# Nanobody variants against dynein light chain

The target was a eukaryotic dynein light chain, a small subunit of the dynein motor complex.

Target sequence: MQFSKVIVKDTDMNDEMMELAIRVTACAMDRFQADMDVANYIKTQFNKKYGRSWHCIVGRRFGSDVSHEERSFIYFFLGDRAILLYKSG

Starting nanobody (VHH, 118 residues): QLQLVESGGGLVQAGGSLRLSCTASGSVFRMGWFRQGPGKEREFVASIYWSFGAMFYADSVKGRFTISRDNAKNTLYLQMNSLKSEDTAVYYCAAGREPGSDGTYDHWGKGTRVTVSS

A model of the two together, with the target as the first chain:
């Protein structure tokens, strides 16, 4: 059984952080239908693991430009959903 | 010692397709394809993280190339469609055996030549 396709568009995360972002997102999507609930779950997990303040956007098509801390940014697709996750503040 | 064996290179006309394969002799954390064209530096093409399936593509190949894997055969594939003369290069399979920063590759195949004729 194959997981949903994961394509990373841009990141400065190390391998461990990137893997966690993808696995937490997969978990969130298994539990929640709404994009906002998925985003809230991901943000909460990253705040807990790495400290505040993380921000997460989940959608199907959006543009973004954000300022973020070094080594704390990822933009990727899991299936047809785009996920932006970064730390700022 | 990890060994990487590529196959599938050859001569193909522009607009055509070719599939490259690379079989690893042991466990890997990530694998990828790099290429070196005539008079050019080696450049990244595509990669996949073995355990969690994350895929990366160079902008120059997005939409035309597809990376994939077969876990049972421990084999990496690169499906190359809509080939252009600019894709002419020696294609290298590369692997990293352990997690590390920035997706480093410490094992390399000997390469397989792809020539795209007009």
């Amino acid at each position: 059984m194959q997981f949903s396709k994961v394509i990373v568009k841009d990141t400065d995360m190390n391998d461990e952080m990137m893997e966690l972002a993808i696995r937490v997102t997969a978990c969130a999507m298994d539990r929640f239908q709404a994009d906002m609930d998925v985003a809230n779950y991901i943000k909460t997990q990253f705040n807990k693991k790495y400290g505040r303040s993380w921000h997460c956007i989940v959608g199907r098509r959006f543009g973004s430009d954000v300022s973020h801390e070094e080594r704390s940014f990822i933009y990727f697709f899991l299936g047809d959903r785009a996920i932006l996750l970064y730390k700022s503040g | 010692q990890l060994q990487l064996v590529e196959s599938g290179g050859g001569l193909v006309q522009a607009g055509g397709s070719l599939r490259l394969s690379c079989t690893a002799s042991g466990s890997v954390f990530r694998m990828g394809w790099f290429r070196q064209g005539p008079g050019k530096e080696r450049e990244f093409v595509a990669s996949i993280y073995w355990s969690f399936g994350a895929m990366f593509y160079a902008d120059s190949v997005k939409g035309r190339f597809t990376i994939s894997r077969d876990n049972a055969k421990n084999t990496l594939y690169l499906q190359m469609n809509s080939l252009k003369s600019e894709d002419t290069a020696v294609y290298y399979c590369a692997a990293g055996r352990e997690p590390g920063s920035d997706g480093t590759y410490d094992h390399w195949g000997k390469g397989t030549r792809v020539t795209v004729s007009s």

The site on the target combined a helical face running from Asp15 to Arg23, a strand including Val6, Val8 and Thr11, and loop residues such as Phe3, Lys5 and Arg71. Numbering is sequential along each chain and follows no antibody scheme. All structures and binding effects here were predicted by computation, not measured in experiments.

## 1. Serine 51 to glutamate, phenylalanine 56 to tyrosine

Binder Ser51 grazed target Glu19 and Arg23, while Phe56 rested against target Val8, Thr11 and Met18. The pair made a much poorer predicted binder than the start. No reliable pose emerged, and the two edits' effects could not be separated.

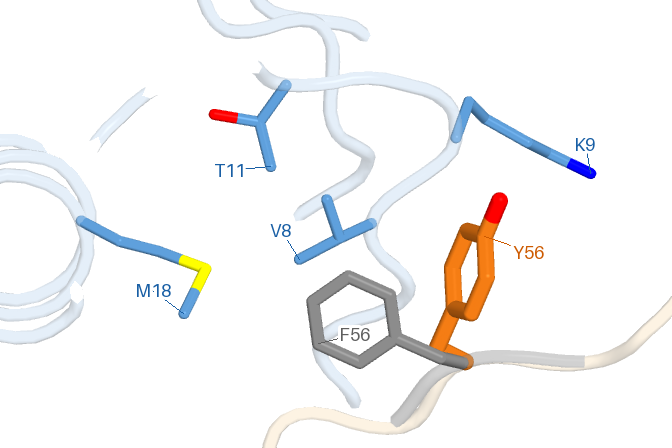
Phenylalanine 56 (gray) to tyrosine (orange), overlaid on the earlier pose, with target Val8, Lys9, Thr11 and Met18 in blue. Each close-up shows one of several predicted models, with close polar atoms joined by dashes; only those that persist from model to model count as bonds in the text.

## 2. Methionine 55 to phenylalanine

Binder Met55 lay against target Lys5 and formed backbone hydrogen bonds with Val6 and Val8. The edit brought a large predicted loss and left the pose uncertain. A rigid ring may have fitted badly beside the paired backbones.

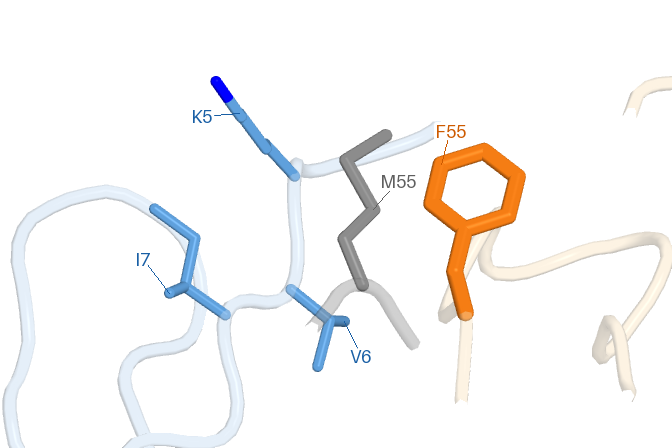
Methionine 55 to phenylalanine, with target Lys5, Val6 and Ile7.

## 3. Glycine 100 to tyrosine

The backbone of binder Gly100 hydrogen-bonded to target Asp15. Tyrosine made a far poorer predicted binder that could not be placed reliably. There was probably too little room for its ring.

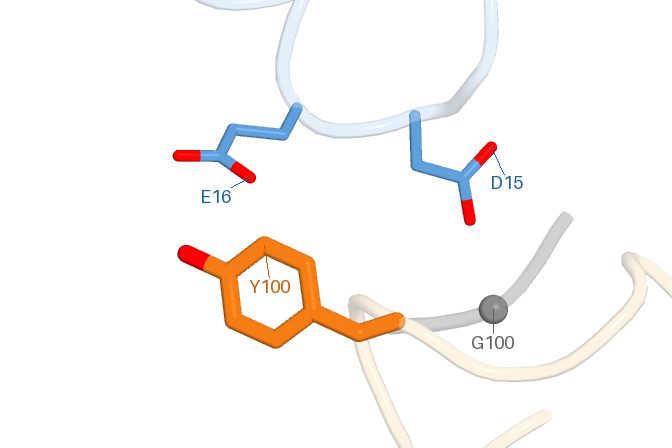
Glycine 100 to tyrosine, overlaid on the earlier pose near target Asp15 and Glu16.

## 4. Phenylalanine 52 to lysine

Binder Phe52 sat against Met18, Glu19 and Ile22 of the target helix. The predicted loss was large, with no dependable pose. A charged side chain likely suited the nonpolar Met18 and Ile22 poorly, despite the nearby glutamate.

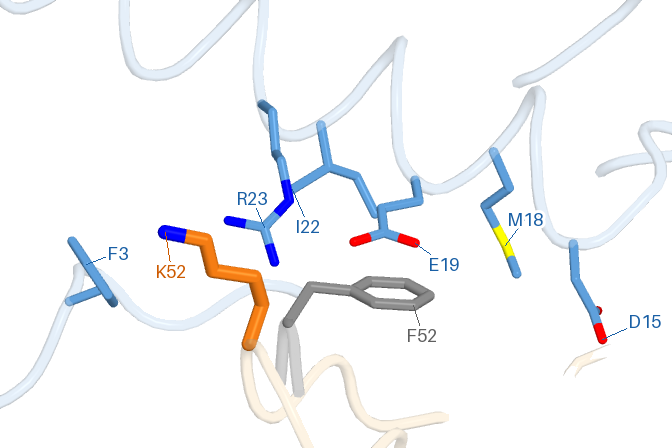
Phenylalanine 52 to lysine, overlaid on the earlier pose near target Met18, Glu19 and Ile22.

## 5. Methionine 55 to valine

This step returned to binder Met55, which touched target Lys5 and paired with the strand. Valine caused a large predicted loss, and the pose was unresolved. Since valine generally suits strands, methionine's reach and flexibility may have been what mattered.

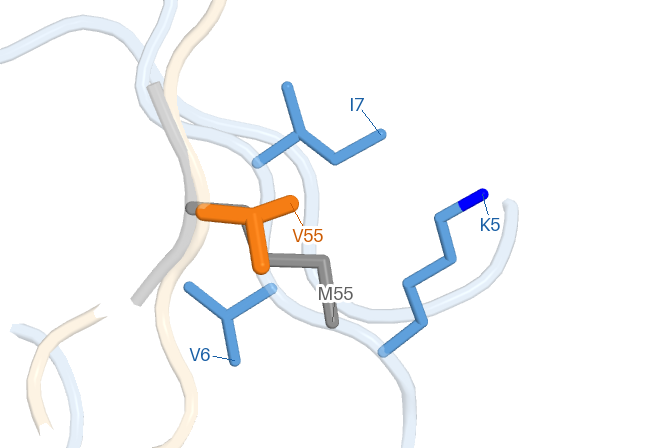
Methionine 55 to valine, overlaid on the earlier pose near target Lys5, Val6 and Ile7.

## 6. Phenylalanine 52 to leucine

Binder Phe52, covering target Met18, Glu19 and Ile22, gave way to a smaller nonpolar residue. The variant was a poorer predicted binder and lacked a reliable pose. The loss was milder than with lysine, suggesting that hydrophobicity supplied part of what the ring offered.

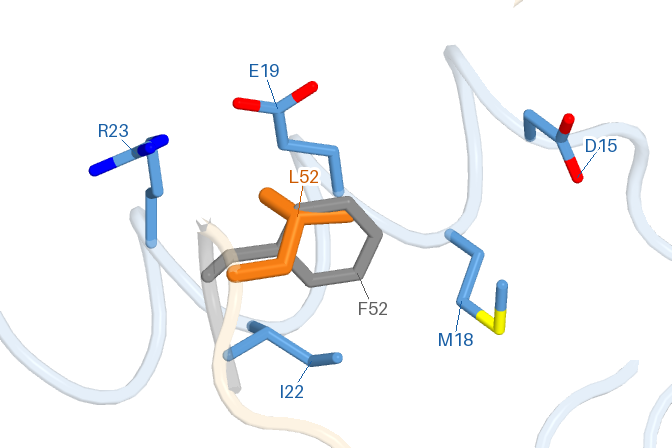
Phenylalanine 52 to leucine, overlaid on the earlier pose near target Met18, Glu19 and Ile22.

## 7. Glycine 100 to serine

Binder Gly100, whose backbone bonded to target Asp15, received a small polar side chain. The result was a large predicted gain, and it replaced the start as the best design so far. Ser100 kept that bond and added one between its own backbone and that of Asp15. Serine may have steadied the loop without tyrosine's bulk.

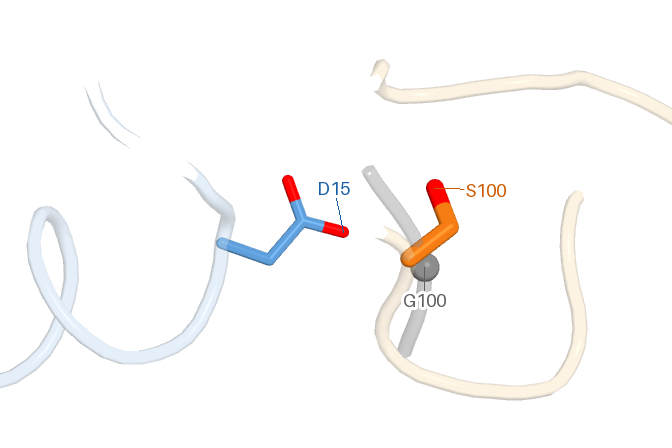
Glycine 100 to serine, with target Asp15.

## 8. Tyrosine 49 to proline, phenylalanine 56 to arginine

Binder Tyr49 hydrogen-bonded to target Asp15 and leaned on Asp15 and Met18; binder Phe56 contacted Val8, Thr11 and Met18. Compared with the Ser100 design, this was a much poorer predicted binder, with no trustworthy pose. Proline could have distorted the backbone, or arginine could have brought charge into a nonpolar patch.

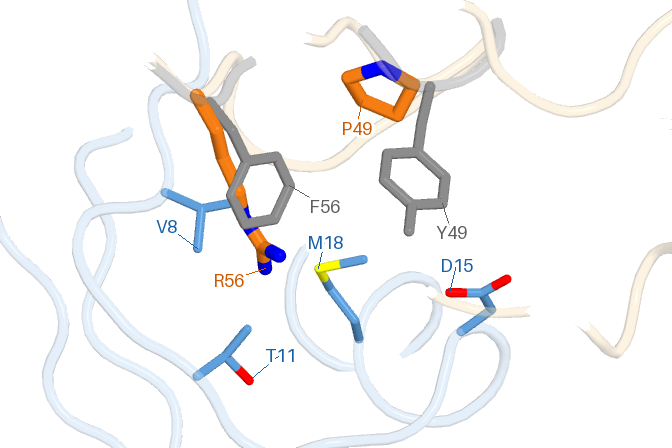
Tyrosine 49 to proline and phenylalanine 56 to arginine, overlaid on the earlier pose near target Val8, Thr11, Asp15 and Met18.

## 9. Phenylalanine 52 to isoleucine

The ring of binder Phe52 spanned target Met18, Glu19 and Ile22. Replacing it gave a predicted loss. Ile52 kept Glu19 and Ile22 but traded Met18 for Arg23. Binder Phe29 and Ala54 gained contacts with target Glu19 and Val6, respectively, and binder Ser51 hydrogen-bonded to Arg23. These additions apparently did not make up for the ring's fit against Met18.

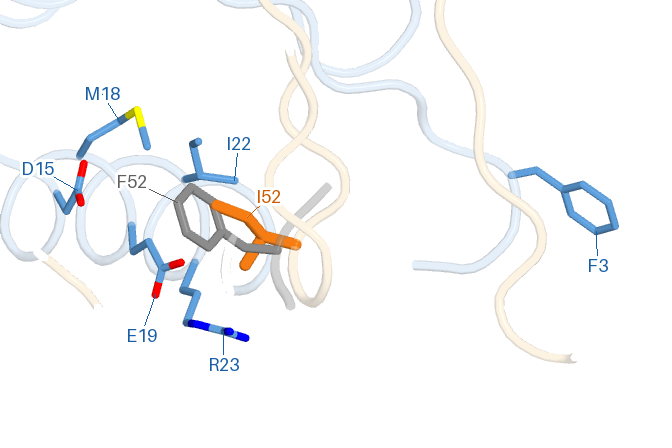
Phenylalanine 52 to isoleucine, with target Met18, Glu19, Ile22 and Arg23.

## 10. Tyrosine 49 to arginine

Binder Tyr49 touched target Met18 and Asp15, hydrogen-bonding to the latter. Arginine produced a large predicted loss and an uncertain pose. Although it could in principle pair with aspartate, it probably could not reproduce the ring's packing.

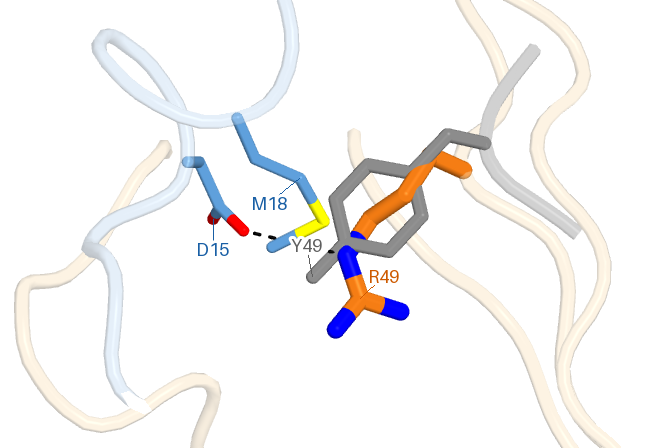
Tyrosine 49 to arginine, with target Asp15 and Met18.

## 11. Glycine 103 to arginine

Binder Gly103 made only glancing contact with target Asp15. The variant was a better predicted binder, and Arg103 was carried forward with Ser100. The arginine merely brushed target Thr11, Met13 and Asp15, while binder Tyr57 gained packing against target Ile7. Attraction to the acidic Asp15 may have helped, but these contacts did not clearly explain the gain.

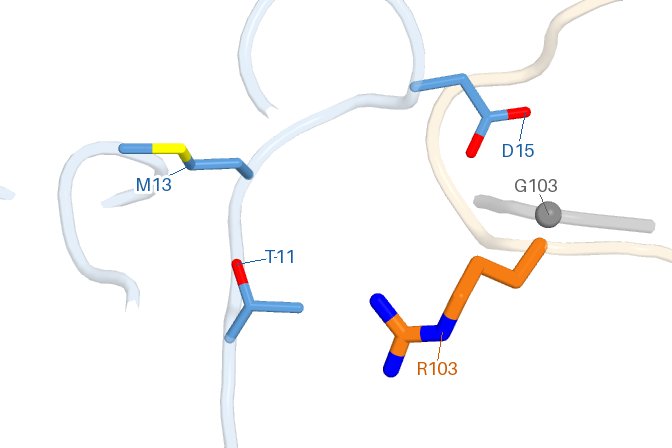
Glycine 103 to arginine, with target Thr11, Met13 and Asp15.

## 12. Arginine 97 to leucine

Binder Arg97 had no persistent contact with the target. Predicted binding was essentially unchanged, and the edit was not kept. Leucine made no lasting contact either, consistent with a position outside the interface.

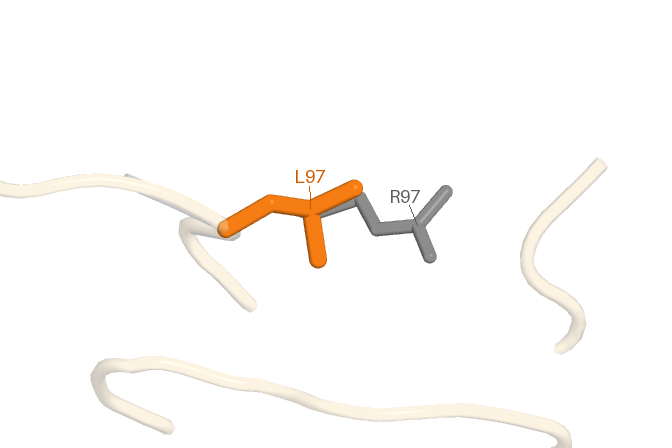
Arginine 97 to leucine, with no target residue near enough to draw.

## 13. Phenylalanine 56 to tyrosine

This edit, now made alone, added a hydroxyl to the binder ring lying on target Val8, Thr11 and Met18. A large predicted loss followed. Tyr56 touched Val8 and Lys9, leaving Thr11 and Met18. Binder Phe52 also lost Met18 and binder Tyr57 lost Ile7, although binder Ala54 gained Val6. The hydroxyl was probably hard to accommodate in this largely nonpolar patch and displaced the ring.

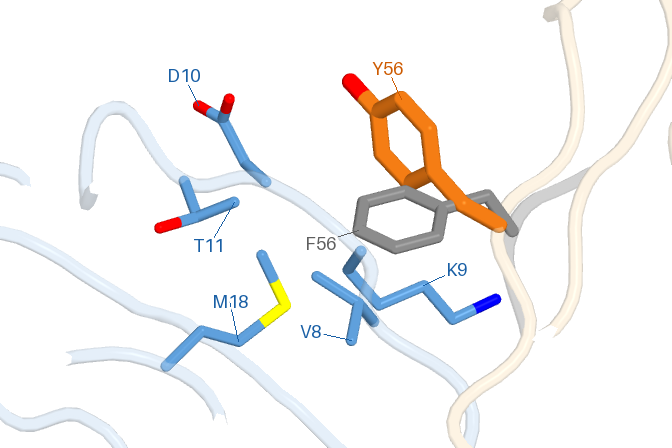
Phenylalanine 56 to tyrosine, with target Val8, Lys9, Thr11 and Met18.

## 14. Phenylalanine 29 to tyrosine, serine 101 to arginine

Binder Phe29 rested on target Asp15, and the backbone of binder Ser101 hydrogen-bonded to target Arg71. Together the edits gave a predicted gain, and both joined the best design so far.

Tyr29 kept Asp15 and added a hydrogen bond to target Glu19. Arg101 retained the backbone bond and lay against Arg71, despite their like charges. Elsewhere, binder Ser51 gained a hydrogen bond to target Arg23, while binder Tyr57 left Ile7. The added bonds or the packing could have helped, but neither edit was tested alone.

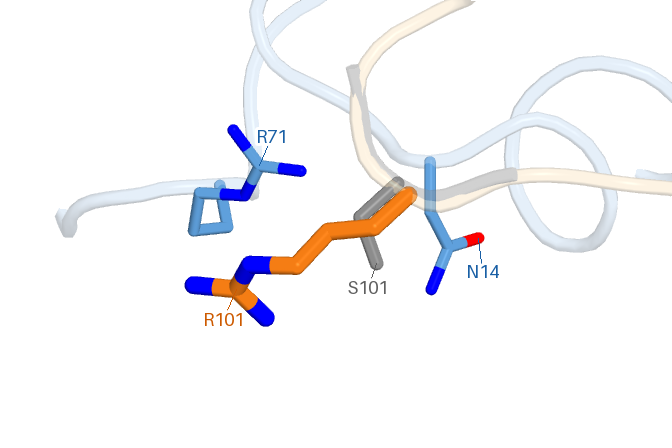
Serine 101 to arginine, with target Asn14 and Arg71.

## 15. Phenylalanine 56 to proline, aspartate 102 to glycine

Binder Phe56 covered target Val8, Thr11 and Met18, and binder Asp102 formed a salt bridge with target Arg71. The variant was a far poorer predicted binder whose placement remained unclear. Removing the ring, removing the charge or altering the backbone could each have contributed.

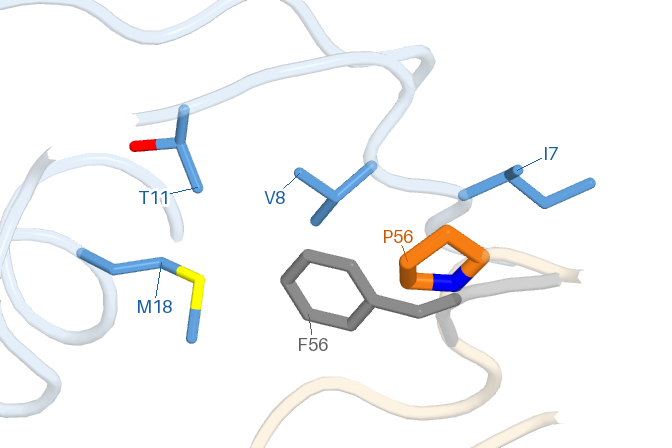
Phenylalanine 56 to proline, overlaid on the earlier pose near target Ile7, Val8, Thr11 and Met18.

## 16. Phenylalanine 52 to methionine

In the best design so far, Phe52 reached target Phe3 as well as Met18, Glu19 and Ile22. Methionine led to a predicted loss. It held only Glu19 and Ile22, while binder Ala54 picked up target Val6. A flexible nonpolar chain seemed unable to cover the patch as the broad ring had.

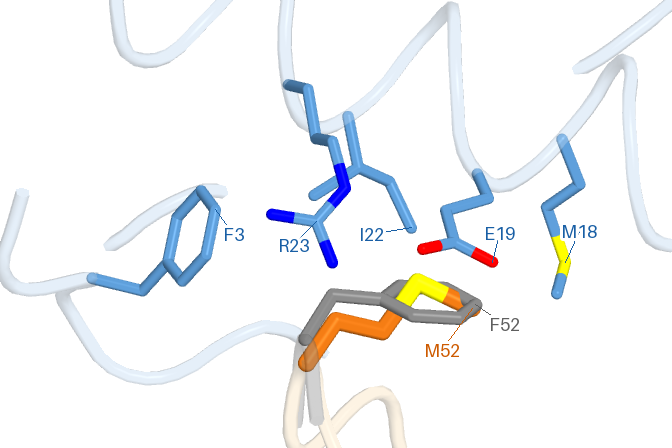
Phenylalanine 52 to methionine, with target Phe3, Met18, Glu19 and Ile22.

## 17. Phenylalanine 52 to glutamine

An amide replaced the binder ring that contacted target Phe3, Met18, Glu19 and Ile22. This made a much poorer predicted binder, with no convincing pose. As with lysine, a polar end probably cost more here than a change of nonpolar shape.

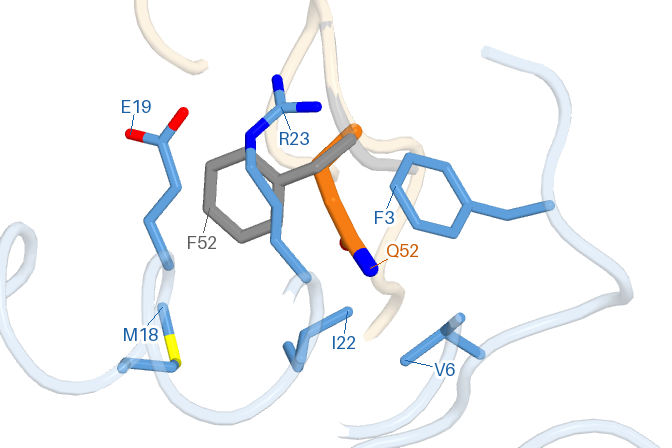
Phenylalanine 52 to glutamine, overlaid on the earlier pose near target Phe3, Met18, Glu19 and Ile22.

## 18. Alanine 54 to valine

Binder Ala54 only skimmed target Val6, Val8 and Ile22. Enlarging it brought a large predicted loss. Val54 pressed against Val6 and Ile22, binder Met55 and Tyr57 reached target Ile7, and binder Arg103 hydrogen-bonded to the backbone of target Thr11. However, binder Ser51 and Ser100 lost hydrogen bonds to target Arg23 and Asp15, respectively, and binder Pro99 left target Glu16. The extra bulk may have tilted the binder toward the strand at the helix's expense.

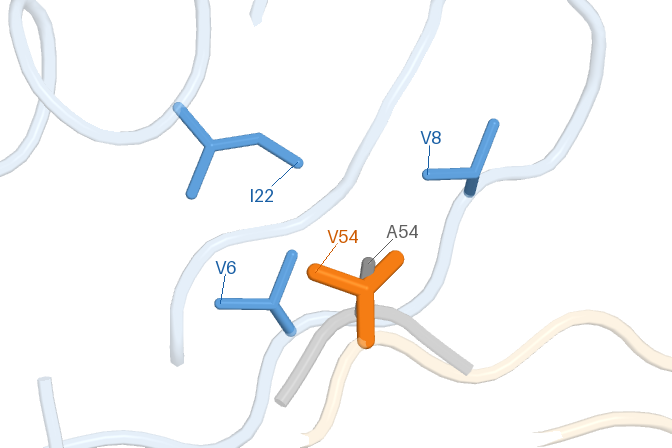
Alanine 54 to valine, with target Val6, Val8 and Ile22.

## 19. Proline 99 to histidine

Binder Pro99 sat against target Glu16. The histidine variant was a poorer predicted binder, even though it touched Asp15 and Glu16 and hydrogen-bonded to the latter. The contacts did not explain the loss; proline's rigidity may have helped shape the loop.

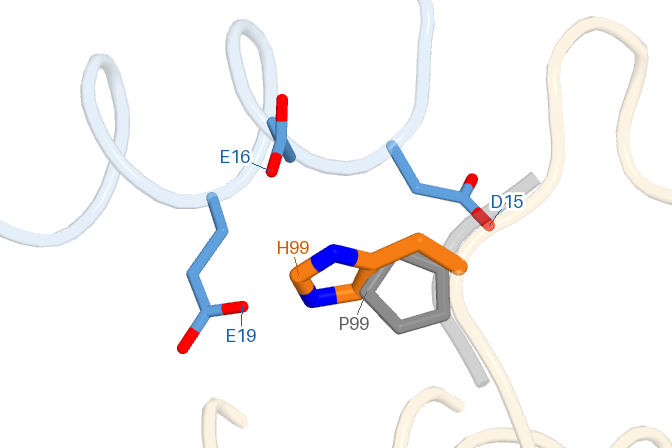
Proline 99 to histidine, with target Asp15, Glu16 and Glu19.

## The final design and what the predictions favored

The best design overall came from step 14 and was a far better predicted binder than the start. It carried phenylalanine 29 to tyrosine, glycine 100 to serine, serine 101 to arginine and glycine 103 to arginine.

Final sequence: QLQLVESGGGLVQAGGSLRLSCTASGSVYRMGWFRQGPGKEREFVASIYWSFGAMFYADSVKGRFTISRDNAKNTLYLQMNSLKSEDTAVYYCAAGREPSRDRTYDHWGKGTRVTVSS

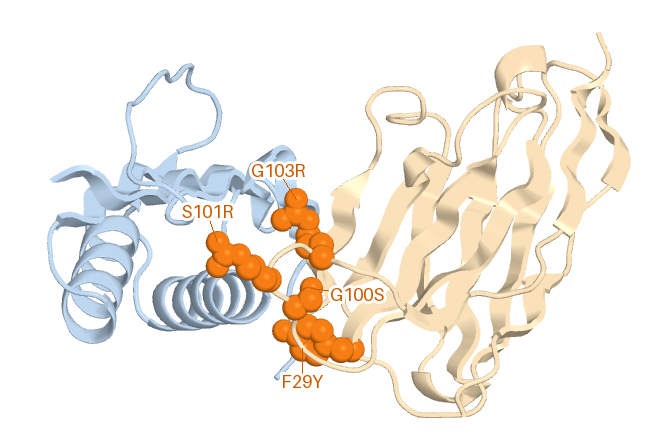
The final complex, with the target pale blue, the binder pale orange and side chains that differ from the start as orange spheres.

In its confidently modelled interface, target Asp15 was surrounded by binder residues: Tyr29 packed against it, Arg30 formed a salt bridge, and Tyr49 and Ser100 supplied hydrogen bonds. Binder Ser51 bonded to target Arg23, and binder Asp102 paired with target Arg71. Binder Lys62 remained near the like-charged target Lys9, a pairing no step examined.

The predictions favored phenylalanine at binder positions 52 and 56 over the nonpolar surface around target Met18, with a flexible methionine at 55 and a small alanine at 54 beside the target strand. Around target Asp15 and Glu16, they favored tyrosine at binder position 49, proline at 99 and a small serine at 100. Arginine was preferred at 103, as were Tyr29 and Arg101 taken together. They weighed against smaller or polar replacements at 52, a hydroxyl at 56, a ring or short branch at 55, arginine at 49, and bulky side chains at 54 or 100, even where an edit added contacts elsewhere.